The target is a Myb-like domain-containing protein from Aphanomyces astaci, or possibly one domain of it: MATPTKRRNFTEEEDIMLLQQVTLEMPFQARRGQVMERWAEVASGLNTADEFRRTDIDAKKACNHFILLLDAHRKDNN

The starting binder is an antibody Fv: VH: EVQLVESGGGLVQPGGSLRLSCAASGFTISYIEMHWVRQAPGKGLEWVAGIDTRDDETYYADSVKGRFTISADTSKNTAYLQMNSLRAEDTAVYYCARDDLGDPAFDHYWGQGTLVTVSS VL: DIQMTQSPSSLSASVGDRVTITCRASQDINLLLAWYQQKPGKAPKLLISWARILQSGVPSRFSGSGSGTDFTLTISSLQPEDFATYYCQQRFSTTLTFGQGTKVEIK

Co-folded model of the target and the binder:
Amino acid sequence: MATPTKRRNFTEEEDIMLLQQVTLEMPFQARRGQVMERWAEVASGLNTADEFRRTDIDAKKACNHFILLLDAHRKDNN
Amino acid sequence: EVQLVESGGGLVQPGGSLRLSCAASGFTISYIEMHWVRQAPGKGLEWVAGIDTRDDETYYADSVKGRFTISADTSKNTAYLQMNSLRAEDTAVYYCARDDLGDPAFDHYWGQGTLVTVSS
Amino acid sequence: DIQMTQSPSSLSASVGDRVTITCRASQDINLLLAWYQQKPGKAPKLLISWARILQSGVPSRFSGSGSGTDFTLTISSLQPEDFATYYCQQRFSTTLTFGQGTKVEIK
């Protein structure tokens, strides 16, 4: 039995699914004051996808991880 | 080149009115947020008002509600701040800024500011 | 309104020093915080969005951290051109409140 992993970063496949869900929900188009509600929709979409095997994603985790990916991309492009 | 140019500042007596303009170039003000931020002499930044040009929804700081009105005219690519019932504490440099709902990939731009002095 | 409290109000530091400025929100704002730099006589300049995303053209000695209510701007090695006032701004609510500012002076 593999030991239970501690809370870890997204896999590459999970990253792709997050980016796809962000494209569907467009959380940056939310009205002023509703941004985190839109990220909750991103998280909901991920949690209901059969291929997304995690069930521990909420609005904060989805948002935080997307910001991490975006930050990493900006550094690579620089 | 993106530019924001404020105008319409000046000296006005308490109780008076002024209309500030923010002319945009290098982008279209449709489908974005435009904001006004002020800074009293020797003081910090204070957000004043914002407008979402997608549907003209407006937002105001409590200090200016009922006295100031933000608007946008997309045909002139210009945002406005109508300031009524001016008070001495409204004395500040007024900046306009382009903002886009917190998108981290979107560039933010500020104008140079226009001075409003409210004094007897 | 969400209150933003910066600390310290001012500081003096030498070139090469590590400078840390903090910002505390009166409620949870997730990562919806921006940092601005303002030099005398100039409009503010956005340095960091979403608490940690460095804006284009901003030197890598600047970094942001924190989430929720407590946030930090760090300058890892202070340079003479970093003399300025720094502001945090919450971007969570329909109003966009700024902190009161932190003036950084170079000795």

The site has a positively charged loop carrying R31 and R32, a hydrophobic patch that includes F28, V35 and M36, and a helical stretch where C63, I67 and L70 lie among the polar K60, N64, D71 and R74. Acidic VH residues initially meet the loop's arginines, while VL covers much of the helical surface.

Binder residues always carry VH or VL here, and residues without a chain name belong to the target. Numbering runs sequentially along each chain. Every structure is a prediction, and every binding outcome is inferred from those structures rather than measured.

What happens with VL W50I, in CDR-L2? The candidate ranks lower than the starting design, which stays in place. Tryptophan lies against F28, V35, C63 and I67, whereas isoleucine reaches only F28 and I67. VL I53 picks up L70, but that apparently cannot make up for losing the broad ring.

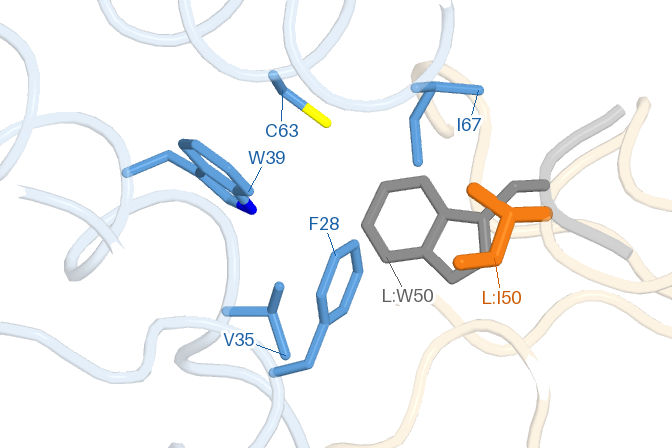
VL W50I, with the old side chain in gray, the new one in orange, and target residues including F28, V35, C63 and I67 in blue. These views use one predicted model apiece and draw its polar contacts as dashes; the text follows the consensus of the predictions, so the two can differ.

How does VH L101Y fare in CDR-H3? It ranks about level and is not kept. Leucine has no consistent contact with the target, and tyrosine only brushes F28, A30, R32 and V35, probably too lightly to matter.

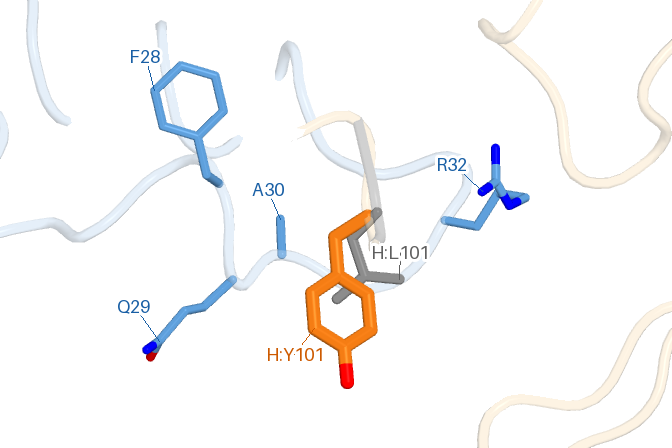
VH L101Y beside the target's F28, Q29, A30 and R32.

What about VL L31N, in CDR-L1? This candidate is predicted to bind more tightly and becomes the current lead. Leucine rests against N64 and I67, while asparagine forms a hydrogen bond to N64, plausibly a better match for that polar amide. Nearby, VL R52 gains a salt bridge to D71, though it also comes close to the positive K75.

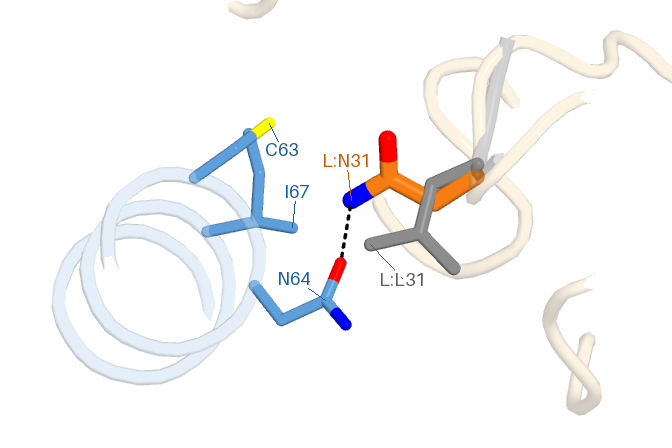
VL L31N with the target's C63, N64 and I67.

What comes of combining VH E57L, VL I53D and VL S56K? Together they are expected to hurt, so the current lead stands. VH L57 contacts R31 as the glutamate does, and VL K56 trades a faint touch on R74 for contact with N78. VL D53 keeps I67 and forms a salt bridge with R74, but puts a negative charge beside D71. VL W50 also loses F28, and VL R52 loses I67. Repulsion and lost packing may both contribute.

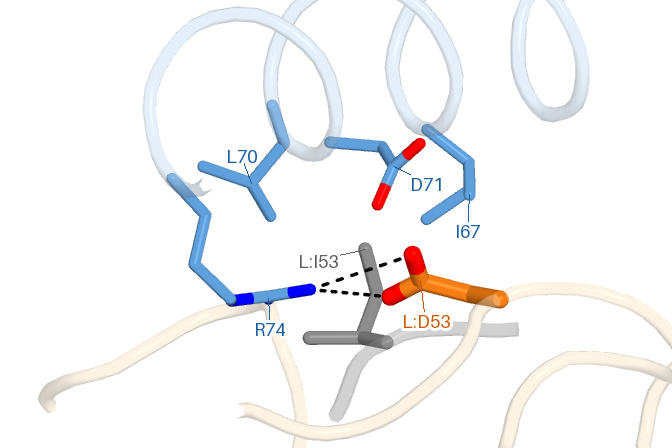
VL I53D among the target's I67, L70, D71 and R74.

And VH P104S with VL I53L and VL L96F? The candidate ranks far lower and is dropped. In the current lead, VH P104 sits against F28, I67 and L70, VL I53 against I67, D71 and R74, and VL L96 against R32. The variant cannot be placed reliably on the target, so its contacts are unknown and no single replacement can be blamed.

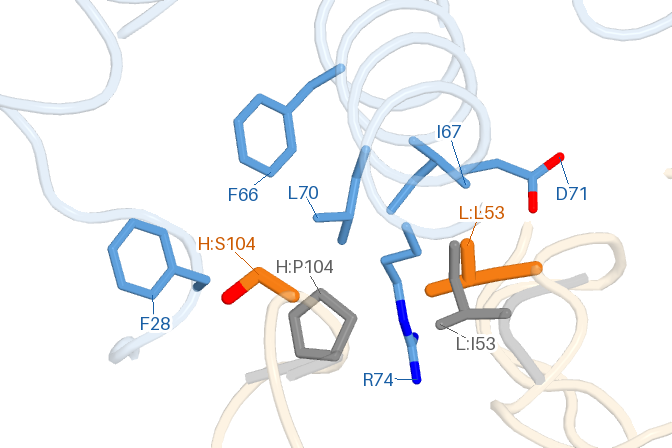
VL I53L and VH P104S with target residues including F28, I67, L70 and R74.

Does VL R91Q, in CDR-L3, make a difference? It is predicted to diminish binding, and arginine stays. The replacement removes a positive charge close to R32 and leaves a glutamine that only grazes it. Relieving repulsion would ordinarily be favorable, so these contacts do not explain the result.

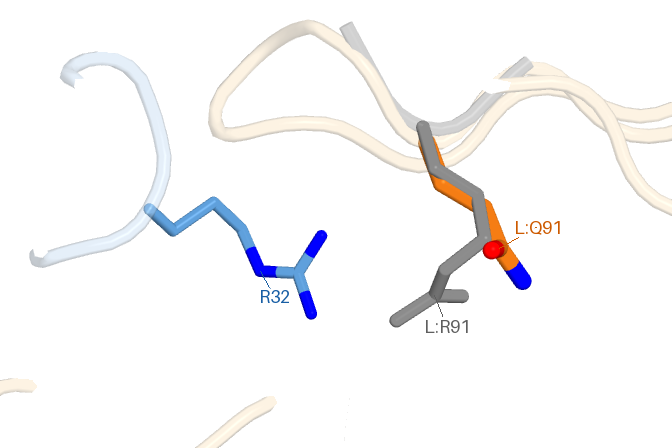
VL R91Q next to the target's R32.

Where do VH G102P, VH P104E and VL R91F leave the design? Predicted binding is about unchanged, and none is carried forward. VH P102 skims F28 just as glycine does, VH E104 gives up the proline's hydrophobic contacts, and VL F91 removes the charge near R32 while hardly touching it. VL L32 also loses M36. Gains and losses may cancel, but they cannot be separated here.

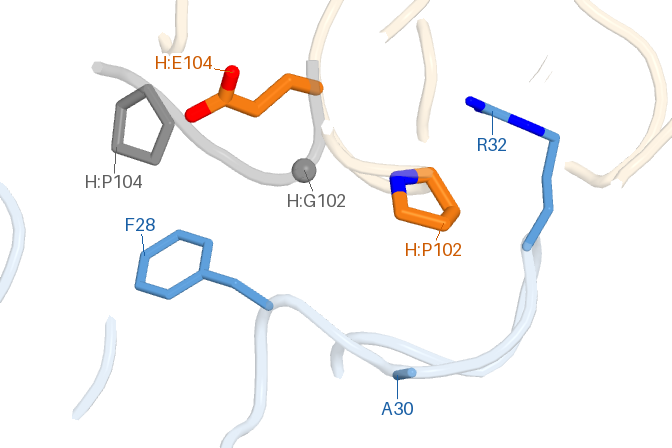
VH P104E and VH G102P near the target's F28, A30 and R32, with the old binder laid onto the new pose.

How do VL L32R, VL R91W and VL S93Y perform together? They are expected to hurt badly and are discarded. Beforehand, VL L32 lies on V35 and M36, VL R91 is near R32, and VL S93 brushes R32 and G33. Afterward there is no trustworthy pose to inspect. A charge on the hydrophobic patch or crowding at the loop could be responsible.

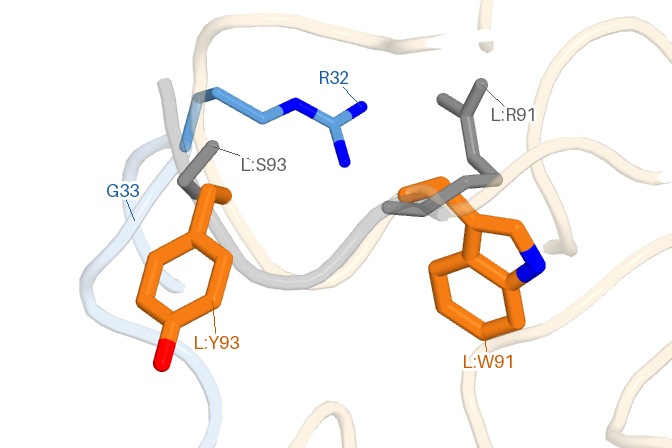
VL S93Y and VL R91W by the target's R32 and G33, with the variant laid onto the earlier design's pose.

What does VL S93G do? It is predicted to boost binding and joins VL L31N in the current lead. Serine and glycine both make only glancing contact with R32 and G33, so the contacts offer no clear reason. Glycine permits backbone shapes that other residues resist, which may let CDR-L3 settle against the target's loop.

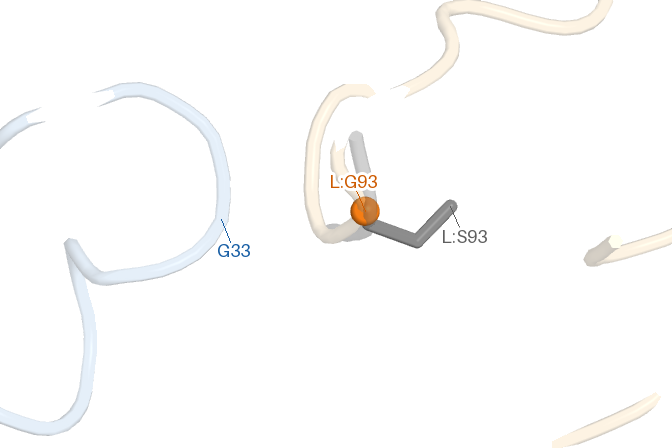
VL S93G beside the target's G33.

How about VH A105D, in CDR-H3? The candidate is predicted to bind more weakly and is set aside. Alanine scarcely reaches R74, while aspartate forms a salt bridge with it. One possible reading is that the new pair does not repay the cost of stripping water from the charges.

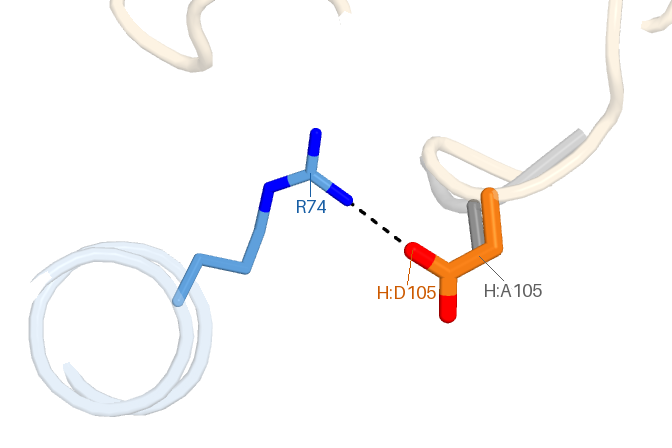
VH A105D and the target's R74.

What if VH A105D comes with VH G102N and VL I53M? This combination ranks lower than the current lead and is not adopted. The R74 salt bridge appears again, and VH N102 hydrogen bonds to Q29 where glycine has no lasting contact. However, VL M53 loses I67, as does VL R52, and VL N30 loses a hydrogen bond to N64. The losses along the helix may outweigh the additions.

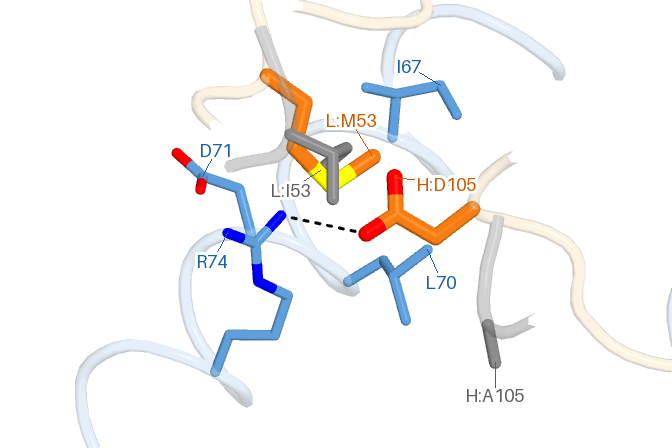
VL I53M and VH A105D with the target's I67, L70, D71 and R74.

And VL I53M alone? It is predicted to diminish binding sharply, so isoleucine remains. Both side chains contact I67, L70, D71 and R74, but the hydrogen bond from VL N30 to N64 disappears again, and VL R52 is no longer near K75. Flexible methionine may seat VL differently from compact, branched isoleucine.

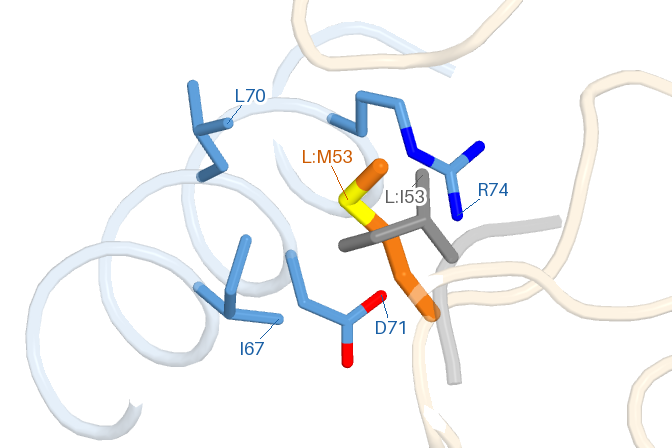
VL I53M against the target's I67, L70, D71 and R74.

What is the effect of VL R91A? The candidate ranks far lower and is rejected. In the current lead, VL R91 hydrogen bonds to R32 through its own backbone, and alanine preserves that bond while removing the like charge. The contacts again leave the drop unexplained, though the larger side chain might support the antibody's loops.

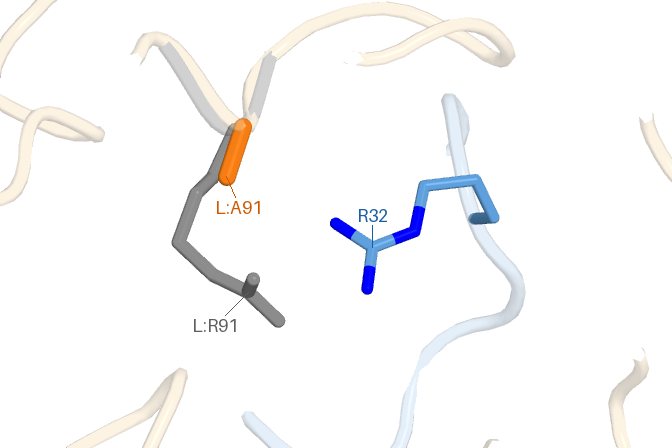
VL R91A near the target's R32.

What follows from VH Y59Q, VL W50L and VL I53H? The trio is predicted to bind much more weakly, leaving the current lead unchanged. VH Q59 loses the tyrosine's contact with R32, VL L50 keeps I67 but not C63, and VL H53 keeps L70 and hydrogen bonds to D71 while giving up I67 and R74. Elsewhere, VH H35 and VH E57 gain contacts with the arginine loop, but VL N30 loses its bond to N64 and VL R52 loses L68 and its salt bridge to D71. A poorer fit along the helix is a plausible cause.

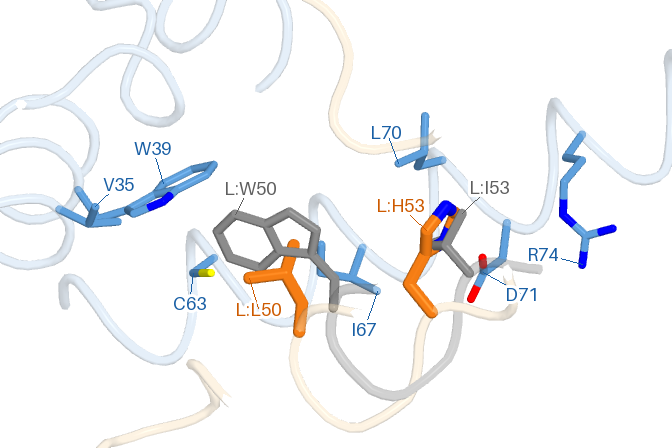
VL I53H and VL W50L with target residues including C63, I67, L70 and D71.

Does VL L96Q change the ranking? It ranks lower, and leucine is retained. Leucine lies against R32, whereas glutamine hardly meets it. Arginine has a long hydrocarbon stem, which may explain why a nonpolar neighbor suits it.

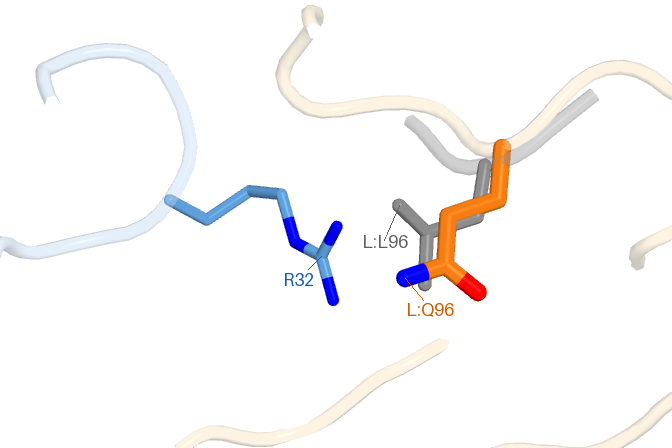
VL L96Q beside the target's R32.

How does VL W50F compare? It is expected to hurt, so tryptophan stays. Phenylalanine holds on to I67 but contacts F28 in place of C63. Every smaller residue tried here misses C63, suggesting that tryptophan's reach matters more than aromatic character alone.

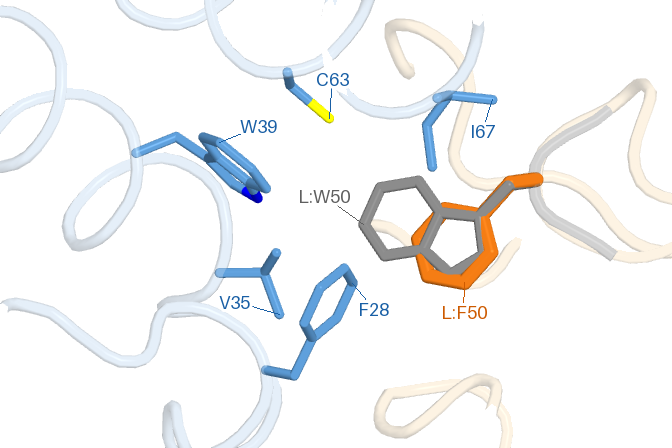
VL W50F among the target's F28, V35, W39, C63 and I67.

What happens with VL N30K, in CDR-L1? Predicted binding is much weaker, and the replacement is dropped. Asparagine touches M36 and K60 and hydrogen bonds to N64, while lysine keeps only M36. The salt bridge from VL D28 to K60 also goes, along with contacts from VL R52 to L68 and VL I53 to D71. A longer, positive side chain near K60 probably disrupts this polar network.

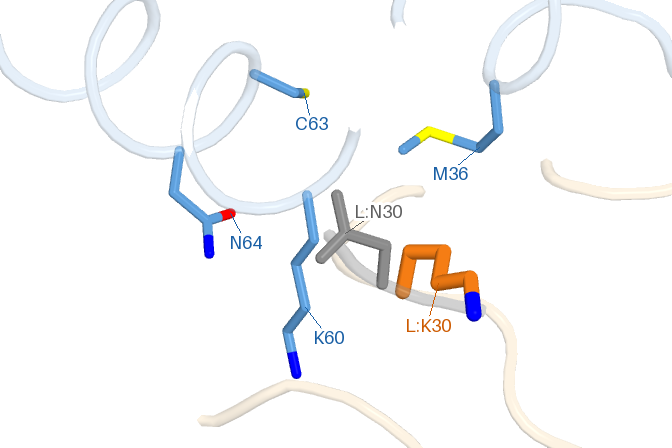
VL N30K with the target's M36, K60, C63 and N64.

What do VH D99R, VH G102M and VH A105Y do to CDR-H3? The candidate ranks higher and becomes the current lead. The old residues make at most faint contact, VH D99 with R32 and VH A105 with R74. Now VH R99 hydrogen bonds to the backbone of F28, despite lying near R32, and VH M102 brushes M26, F28 and Q29. VH Y105 rests on L70 and R74 and hydrogen bonds to H73 and the backbone of L70.

Their neighbors join in: VH P104 gains F66, VH F106 gains F28, and VH D107 forms a salt bridge with R74. Meanwhile VL L96 loses R32, and the charge of VL R91 is no longer close to it. Broader engagement of CDR-H3 likely explains the gain, though no one replacement can take the credit.

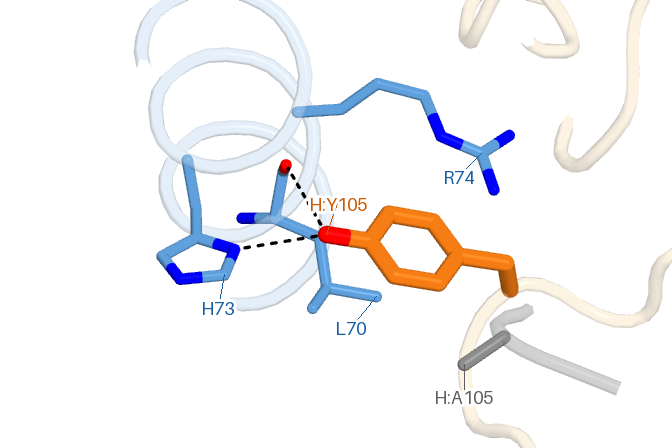
VH A105Y with the target's L70, H73 and R74.

This candidate is the best overall and ranks far higher than the start. It carries VL L31N, VL S93G, VH D99R, VH G102M and VH A105Y, and its interface is predicted with confidence: VH: EVQLVESGGGLVQPGGSLRLSCAASGFTISYIEMHWVRQAPGKGLEWVAGIDTRDDETYYADSVKGRFTISADTSKNTAYLQMNSLRAEDTAVYYCARRDLMDPYFDHYWGQGTLVTVSS VL: DIQMTQSPSSLSASVGDRVTITCRASQDINNLLAWYQQKPGKAPKLLISWARILQSGVPSRFSGSGSGTDFTLTISSLQPEDFATYYCQQRFGTTLTFGQGTKVEIK

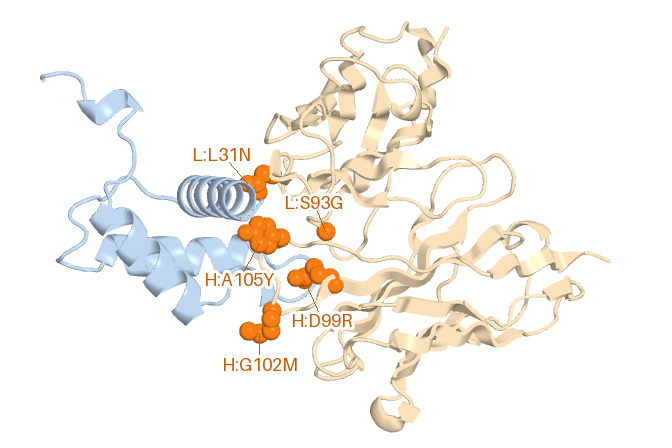
The whole final complex, with the target in pale blue, the binder in pale orange, and side chains that differ from the start as orange spheres.

Along the target's helical stretch, the predictions favor hydrophobic side chains of particular shapes: a broad tryptophan at VL 50 reaching C63 and I67, and a branched isoleucine at VL 53 over I67 and L70. Beside them they favor small amides at VL 30 and VL 31, near K60 and N64, flanked by salt bridges from VL D28 to K60 and VL R52 to D71. The favored CDR-H3 combines VH R99, VH M102 and VH Y105, spanning F28 to R74 with ring packing and hydrogen bonds.

At the arginine loop, the best model pairs VH E33 with R32, and VH D52, VH D55 and VH E57 with R31. Nearby, the predictions favor glycine at VL 93, leucine over glutamine at VL 96, and arginine over glutamine or alanine at VL 91. They argue against shrinking VL W50, or placing methionine at VL 53, lysine at VL 30 or aspartate at VH 105. On this target, adding a salt bridge or removing a like charge does not by itself ensure tighter predicted binding.